A tryptophan on a loop, next to an isoleucine, is the most distinctive residue of this site on a YjbQ family protein from Clostridiaceae. Charged and polar side chains flank the pair.

Target sequence: MKVFKKQIPVKTKNRQQFYEITDEVRKAAEESGIKEGILTVFSPHTTAGLCINENADKDVLTDLIYGLDKAFPDDAKFKHMEGNSHAHLKSINLGSSLSLIVSDGIIEMGIWQGIFFCEFDGPRDRTVKVHIMGE

Starting binder, a 90-residue minibinder: GFKNVKDLIEKSKSPVEFLYNFLMYGPYAGDAYKGLLKLLKNYNKKEIEEIYNEALKEYGDKLSEKDKFYLGALKEKIIKEIEKREKEKQ

Predicted starting complex, target first:
Amino acid sequence: MKVFKKQIPVKTKNRQQFYEITDEVRKAAEESGIKEGILTVFSPHTTAGLCINENADKDVLTDLIYGLDKAFPDDAKFKHMEGNSHAHLKSINLGSSLSLIVSDGIIEMGIWQGIFFCEFDGPRDRTVKVHIMGE
Amino acid sequence: GFKNVKDLIEKSKSPVEFLYNFLMYGPYAGDAYKGLLKLLKNYNKKEIEEIYNEALKEYGDKLSEKDKFYLGALKEKIIKEIEKREKEKQ
């Protein structure tokens, strides 16, 4: 049983941003030398999330941000002192971790899938953690 | 159809037919990226451009504008991965 760990720094530039980390996560899998296992991507931030979605048509990401803003608008009745409860709501709805399959030393993914760190309260210096366990 | 990308590789008679079959049936398989990397082992950037152009010529009449967009996106993903591998050898 092998264990591999890596941190990926992410510097977001906008208030909301889907930042693709696919290549960084794939590189971590390659560096690990693990052939068969499970890869976890973890965001330790309460105002950001993780998702797997399309990375071919950039309009998809634009539409996703628009849709999330419609579903989780800011509201004057929110009581959080920082005024960013919309970002907390988006964070819990996307979730803080992804589980990916490593097979034959490669992450199993559809060709249109990308791994995104999803900023909802930027710009910020963020961290994503990768943890790989297997043989 | 096709059960997985390995099945696509075995049933395709040429790299041109493989690219078409992959576009139409393969992108959403969990092993799709792995299959793409196997294609990369056999071809350089120039060859991938030639295969793409031939696929457009041979199958273009069967492809919607949406399909042509994603065929182009597929080619660019392959090219980007080849370039990444060449950079890492430096």

At the outset, the binder meets target I111 and W112 with helices 2, 3 and 5 and a loop. Helix 3 also reaches target R26 and I106, while helix 5 reaches the stretch from E54 to D57. All structures and shifts in binding described here come from computation, not experiment.

## Position 28

The first mutant replaces Y with D at binder position 28, where the loop tyrosine rests against target W112. It is predicted to bind more tightly and becomes the working design. The aspartate only grazes target G110 and W112, so the aromatic contact appears dispensable, although the contacts do not explain the gain.

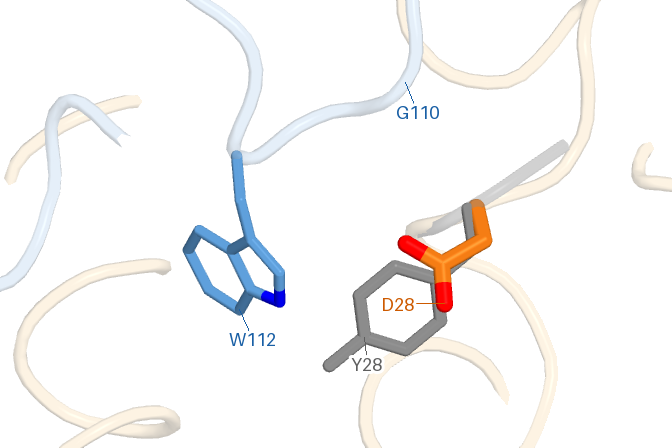
Y to D at position 28 near target G110 and W112, with the old side chain gray, the new one orange and target residues blue. Throughout, dashed lines are the polar contacts of just the one model drawn; the discussion ignores those that don't recur across predictions.

## Positions 33 and 77

This mutant combines Y to T at position 33 with K to Y at position 77. Y33 lies against target R26 and I106 and shares a backbone hydrogen bond with M109. K77 lines target I111 and W112 and hydrogen bonds to N55 and the I111 backbone. The modelled interface deteriorates sharply, and the pair is dropped. No reliable binding arrangement emerges, so neither new contacts nor the responsible replacement can be identified.

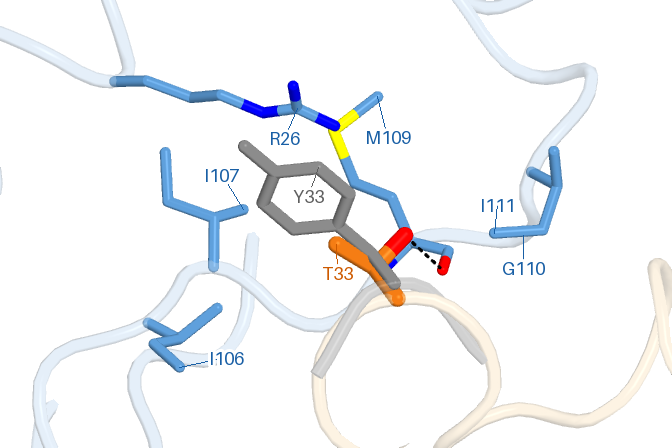
Y to T at position 33, with target R26, I106 and M109.

## Position 27

The replacement is P to A at position 27, a loop residue that touches target I111 and W112 and forms a backbone hydrogen bond with I111. Predicted binding tightens, and the alanine joins D28 in the working design. It retains these contacts, although binder A73 and L74 lose touch with W112. Removing the proline ring may let the loop settle more comfortably.

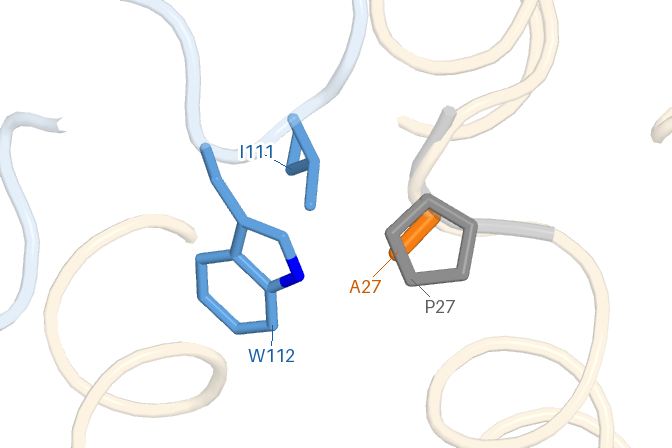
P to A at position 27, with target I111 and W112.

## Position 37

On helix 3, L to M at position 37 alters a side chain that leans on target I106. Predicted binding is essentially unchanged, and leucine stays. The methionine finds no lasting partner, while binder Y33 gains contact with target M109, K34 hydrogen bonds to target S103, and A27 slips off I111. These shifts may offset one another.

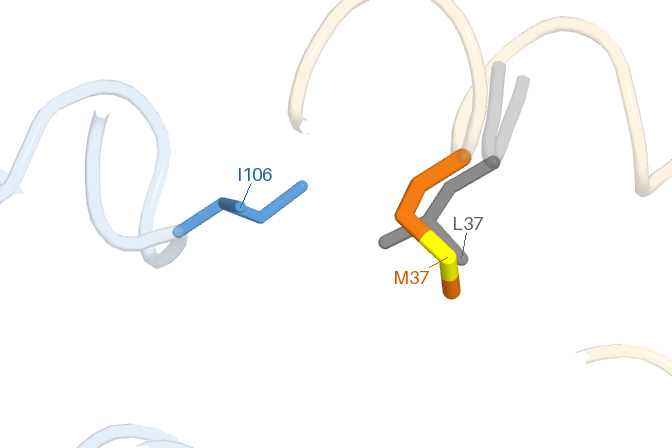
L to M at position 37, with target I106.

## Position 37 again

The same leucine, beside target I106, now undergoes L to Y at position 37. This mutant is predicted to bind more weakly and is set aside. The tyrosine touches I106, but binder Y33 moves from I106 to I111, and binder K84 approaches the similarly charged target R26. The larger ring may crowd its neighbours.

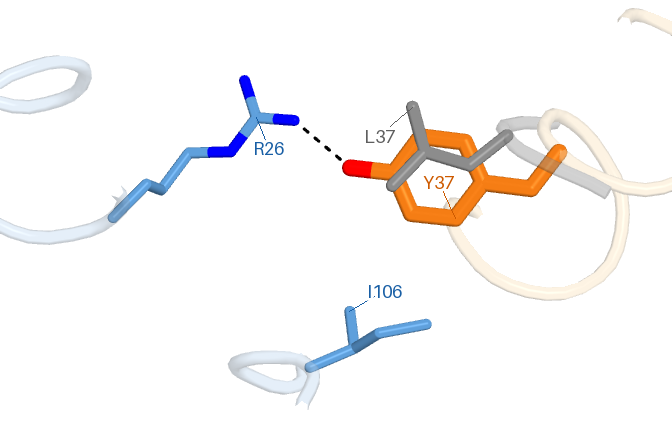
L to Y at position 37, with target R26 and I106.

## Positions 29 and 74

A to N at position 29 accompanies L to S at position 74. The alanine skims target M109 and G110, and the leucine skims I111 and W112. The modelled interface deteriorates greatly, so neither is kept. N29 remains marginal, S74 touches W112, and binder L36 loses I111. A small polar serine may support the hydrophobic centre poorly, though the asparagine could also contribute.

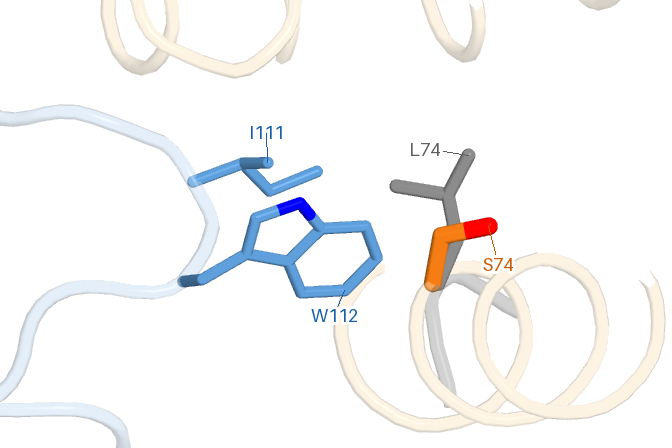
L to S at position 74, with target I111 and W112.

## Position 33

Y to H at position 33 changes the residue that spans target R26 and I106 and bonds to the M109 backbone. Binding is predicted to weaken, and tyrosine is retained. Histidine touches and hydrogen bonds to R26, but loses both I106 and M109. The new polar bond apparently cannot make up for the broader reach of tyrosine.

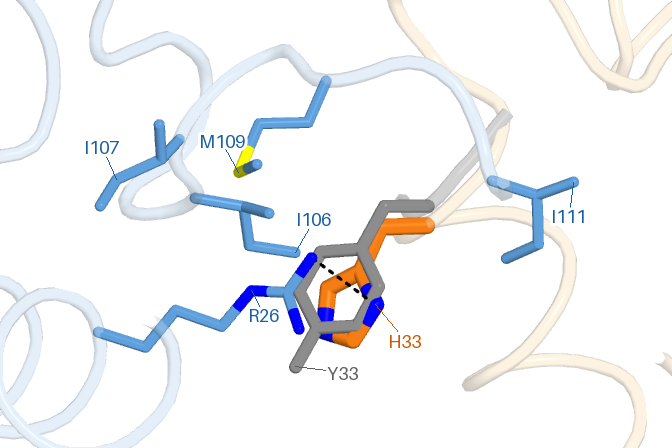
Y to H at position 33, with target R26, I106 and M109.

## Positions 38 and 81

Here K to Q at position 38 is paired with E to M at position 81. K38 has no regular partner on the target, whereas E81 forms a salt bridge with target R26 and lies near the negative D23. The modelled interface holds about level, leaving the working design as it is. Neither new residue engages the target. Losing an attraction and a repulsion together may roughly cancel out.

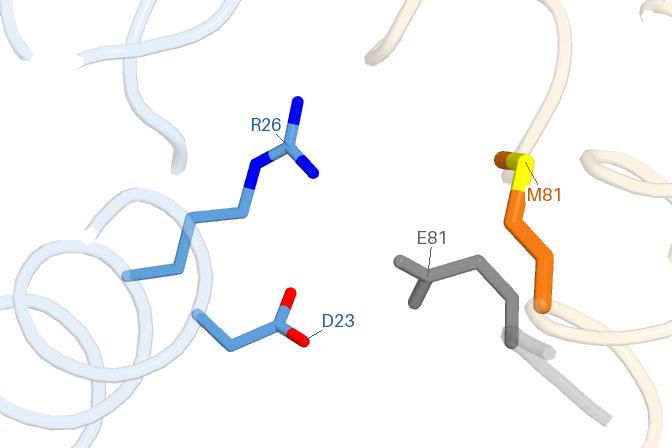
E to M at position 81, with target D23 and R26.

## Position 33 again

With Y to I at position 33, a branched aliphatic side chain takes the place of the ring lying on target R26 and I106. The mutant is predicted to bind more weakly and is not adopted. Isoleucine touches target M109 and I111 instead, and the backbone bond to M109 disappears. As with histidine, the new contacts seem a poor substitute for the original ones.

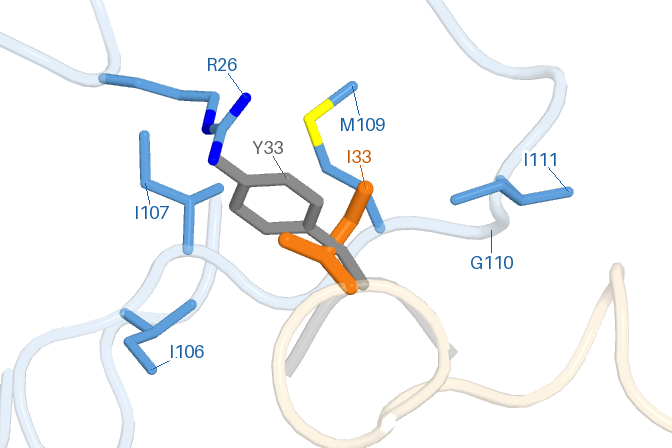
Y to I at position 33, with target R26, I106, M109 and I111.

## Position 77

K to W at position 77 exchanges the lysine that runs along target I111 and W112 and hydrogen bonds to N55 and the I111 backbone. The modelled interface deteriorates markedly, and lysine stays. Tryptophan keeps only the contact with I111, and binder L23 loses W112. Lysine probably suits this spot because its flexible hydrocarbon chain covers nonpolar surface while its amino group reaches polar acceptors.

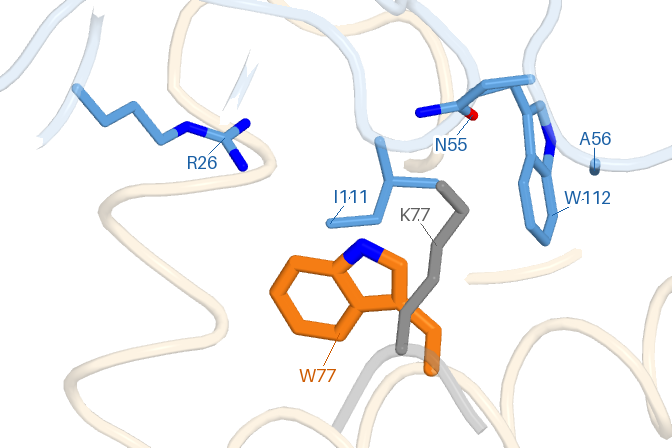
K to W at position 77, with target N55, I111 and W112.

## Positions 32 and 33

A to E at position 32 comes with Y to F at position 33. The alanine sits against target G110, and the tyrosine meets R26, I106 and M109. Much weaker binding is predicted, and both are discarded. E32 touches G110 and I111 and hydrogen bonds to the I111 backbone, but F33 retains only R26, and binder A27 loses its own backbone bond to I111. The glutamate may disrupt the pairing of the loops, though its effect cannot be separated from that of the missing hydroxyl.

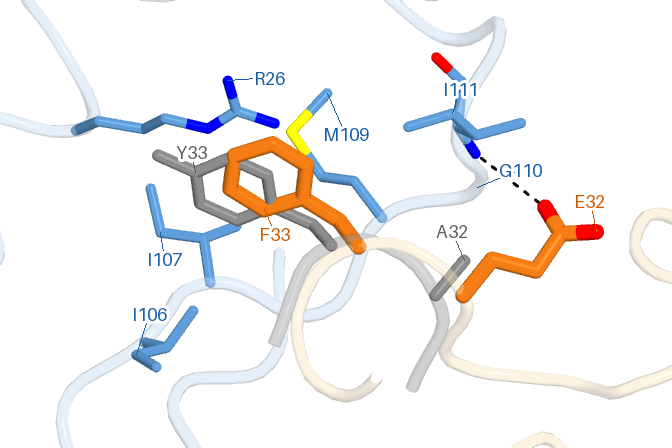
A to E at position 32 and Y to F at position 33, with target R26, I106, G110 and I111.

## Positions 32 and 70

This mutant carries A to L at position 32 and Y to K at position 70. A32 adjoins target G110, while Y70 covers E54, A56 and W112 and hydrogen bonds to E54. The modelled interface deteriorates severely, and the pair is rejected. The binder has no dependable placement, so crowding near G110 and loss of the aromatic ring remain only possible explanations.

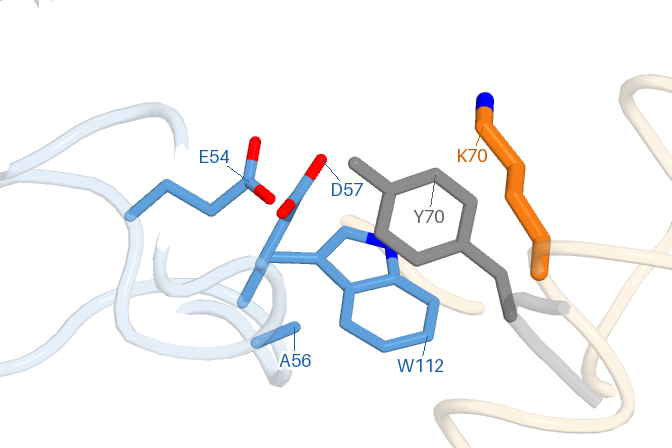
Y to K at position 70, with target E54, A56 and W112.

## Position 23

On helix 2, L to F at position 23 enlarges a side chain resting on target W112. Predicted binding weakens, so leucine remains. Phenylalanine still meets W112, but neighbouring binder F22 loses target I111, suggesting that the extra bulk disturbs the local fit.

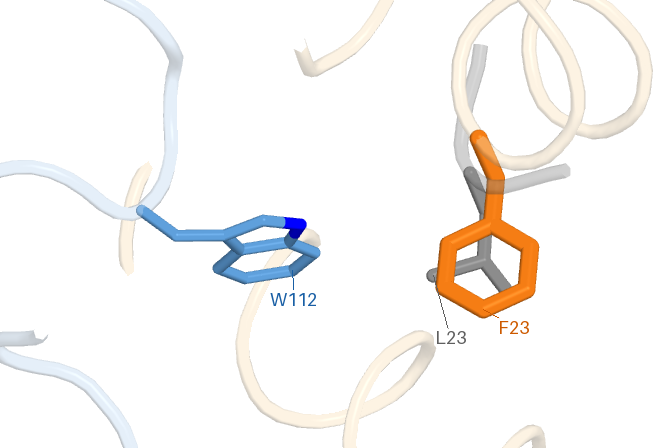
L to F at position 23, with target W112.

## Positions 36 and 69

L to I at position 36 is combined with F to D at position 69. The leucine contacts target I111, and the phenylalanine contacts D57. This mutant is predicted to bind far more weakly and goes no further. I36 keeps its partner, but D69 has none, and binder Y70 loses both its hydrogen bond and its packing with target E54. An aspartate near acidic E54 and D57 is the likelier cause, although it is not tested alone.

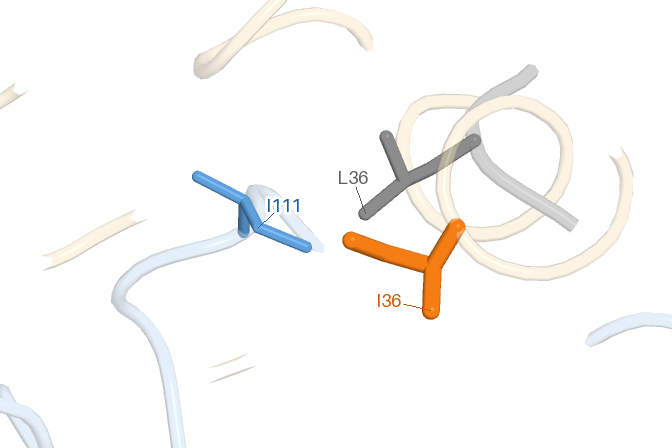
L to I at position 36, with target I111.

## Positions 23 and 84

The replacements are L to E at position 23 and K to D at position 84. Binder L23 abuts target W112, while K84 has no consistent contact. The modelled interface deteriorates substantially, and neither is carried forward. E23 scarcely reaches W112, and D84 lies near the negative target D23. Lost hydrophobic cover and added repulsion could both contribute.

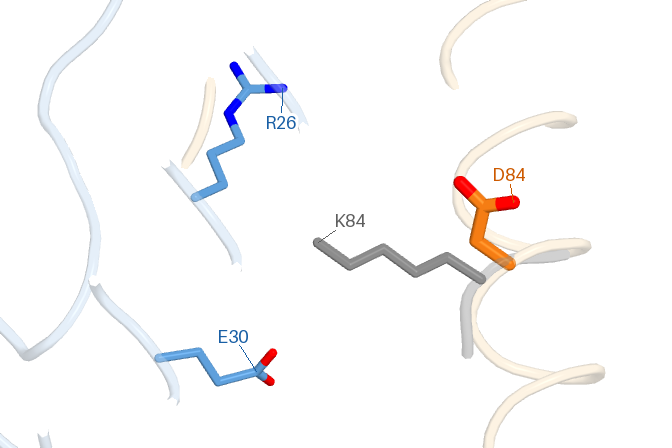
K to D at position 84, with target R26 and E30.

## Position 69

F to H at position 69 changes the ring that lies against target D57. Far weaker binding is predicted, and phenylalanine is kept. Histidine only brushes target A56 and D57. Together with the aspartate mutant, this suggests that the position needs a large nonpolar face, despite its acidic surroundings.

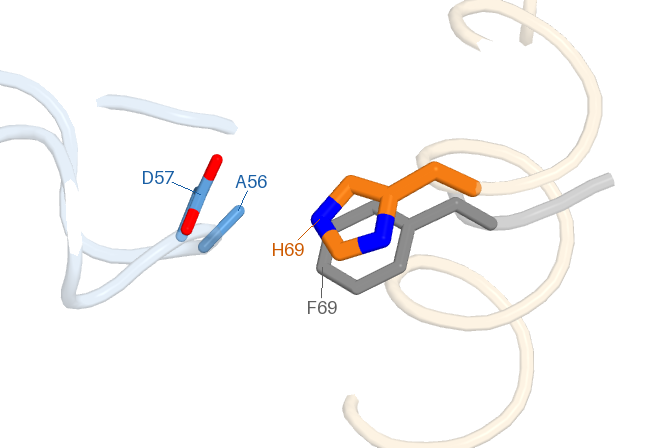
F to H at position 69, with target A56 and D57.

## Positions 34 and 84

Two charges are reversed by K to E at position 34 and K to E at position 84. K34 rests on target I106, and K84 lacks a stable partner. The mutant is predicted to bind much more weakly and is abandoned. E34 still touches I106 but sits near the negative target D104, while E84 makes no lasting contact. Repulsion from this largely acidic site is plausible, though the share of each replacement is unknown.

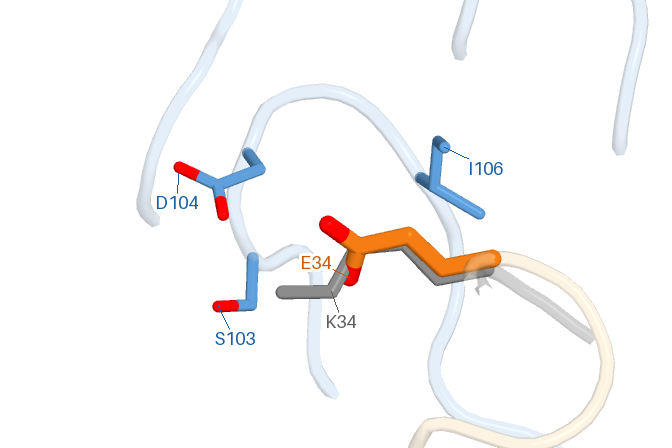
K to E at position 34, with target D104 and I106.

## Positions 22 and 28

F to H at position 22 is joined by D to E at position 28. F22 presses on target I111, and D28 lightly touches G110 and W112. The modelled interface deteriorates considerably, so the working design stands. H22 still meets I111, and E28 grazes only G110. The contacts change too little to explain the result, though a polar ring may suit the isoleucine poorly.

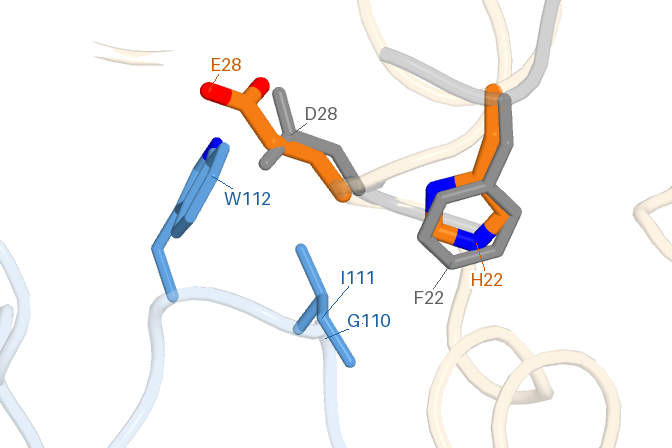
F to H at position 22 and D to E at position 28, with target G110, I111 and W112.

## Positions 29 and 40

A to S at position 29 is made alongside L to A at position 40. A29 skims target M109 and G110, while L40 has no regular contact with the target. The mutant is predicted to bind more tightly, and both replacements enter the working design. Neither gains a contact. Binder A27 no longer packs against target I111, and E81 is no longer close to target D23. Relief of that repulsion may help, but neither replacement can be credited alone.

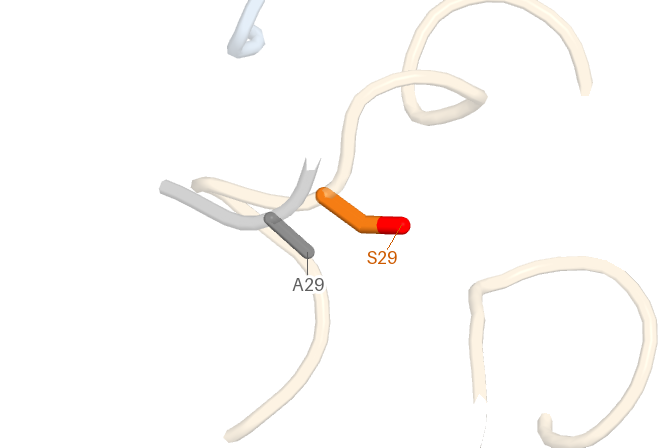
A to S at position 29, with no target residue close enough to be drawn.

## What the predictions favor

The best design carries P to A at position 27, Y to D at position 28, A to S at position 29 and L to A at position 40. It is predicted to bind far more tightly than the starting binder, and its interface is modelled with confidence.

Final sequence: GFKNVKDLIEKSKSPVEFLYNFLMYGADSGDAYKGLLKLAKNYNKKEIEEIYNEALKEYGDKLSEKDKFYLGALKEKIIKEIEKREKEKQ

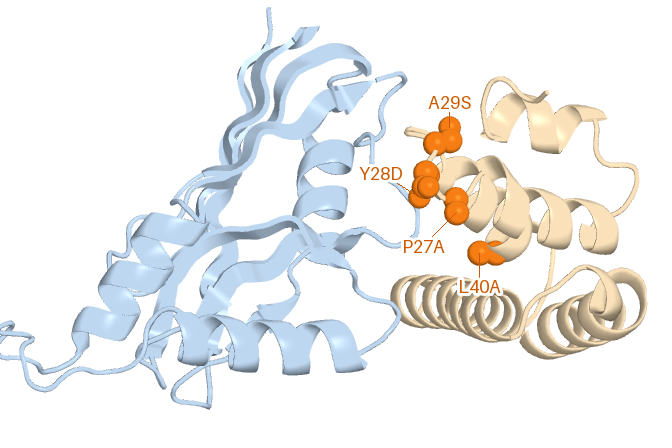
The final complex, with the target pale blue, the binder pale orange and side chains that differ from the start as orange spheres.

The predictions favor a closely fitted, mostly nonpolar enclosure for the two central target residues. Binder F22, A32 and L36 surround I111, while L23, A27, Y70, A73 and L74 surround W112. K77 serves both and adds hydrogen bonds to target N55 and the I111 backbone. The binder loop pairs its backbone with target I111 through A27 and with M109 through G30, and it does best with small side chains at positions 27 to 29.

At the margins, the favored residues are tyrosine at position 33 against target R26, phenylalanine at 69 against D57, and tyrosine at 70 bonding to E54. Lysines at 34 and 84 form salt bridges with target D104 and D23 in the final model, whereas positions 38 and 81 appear tolerant.

The predictions argue against larger rings at binder positions 23, 37 and 77, histidine or isoleucine at 33, and a polar residue at 69. On the less certain evidence of paired replacements, they also discourage bulk at 32, polar side chains at 22, 23 and 74, and acidic residues at 34 and 84.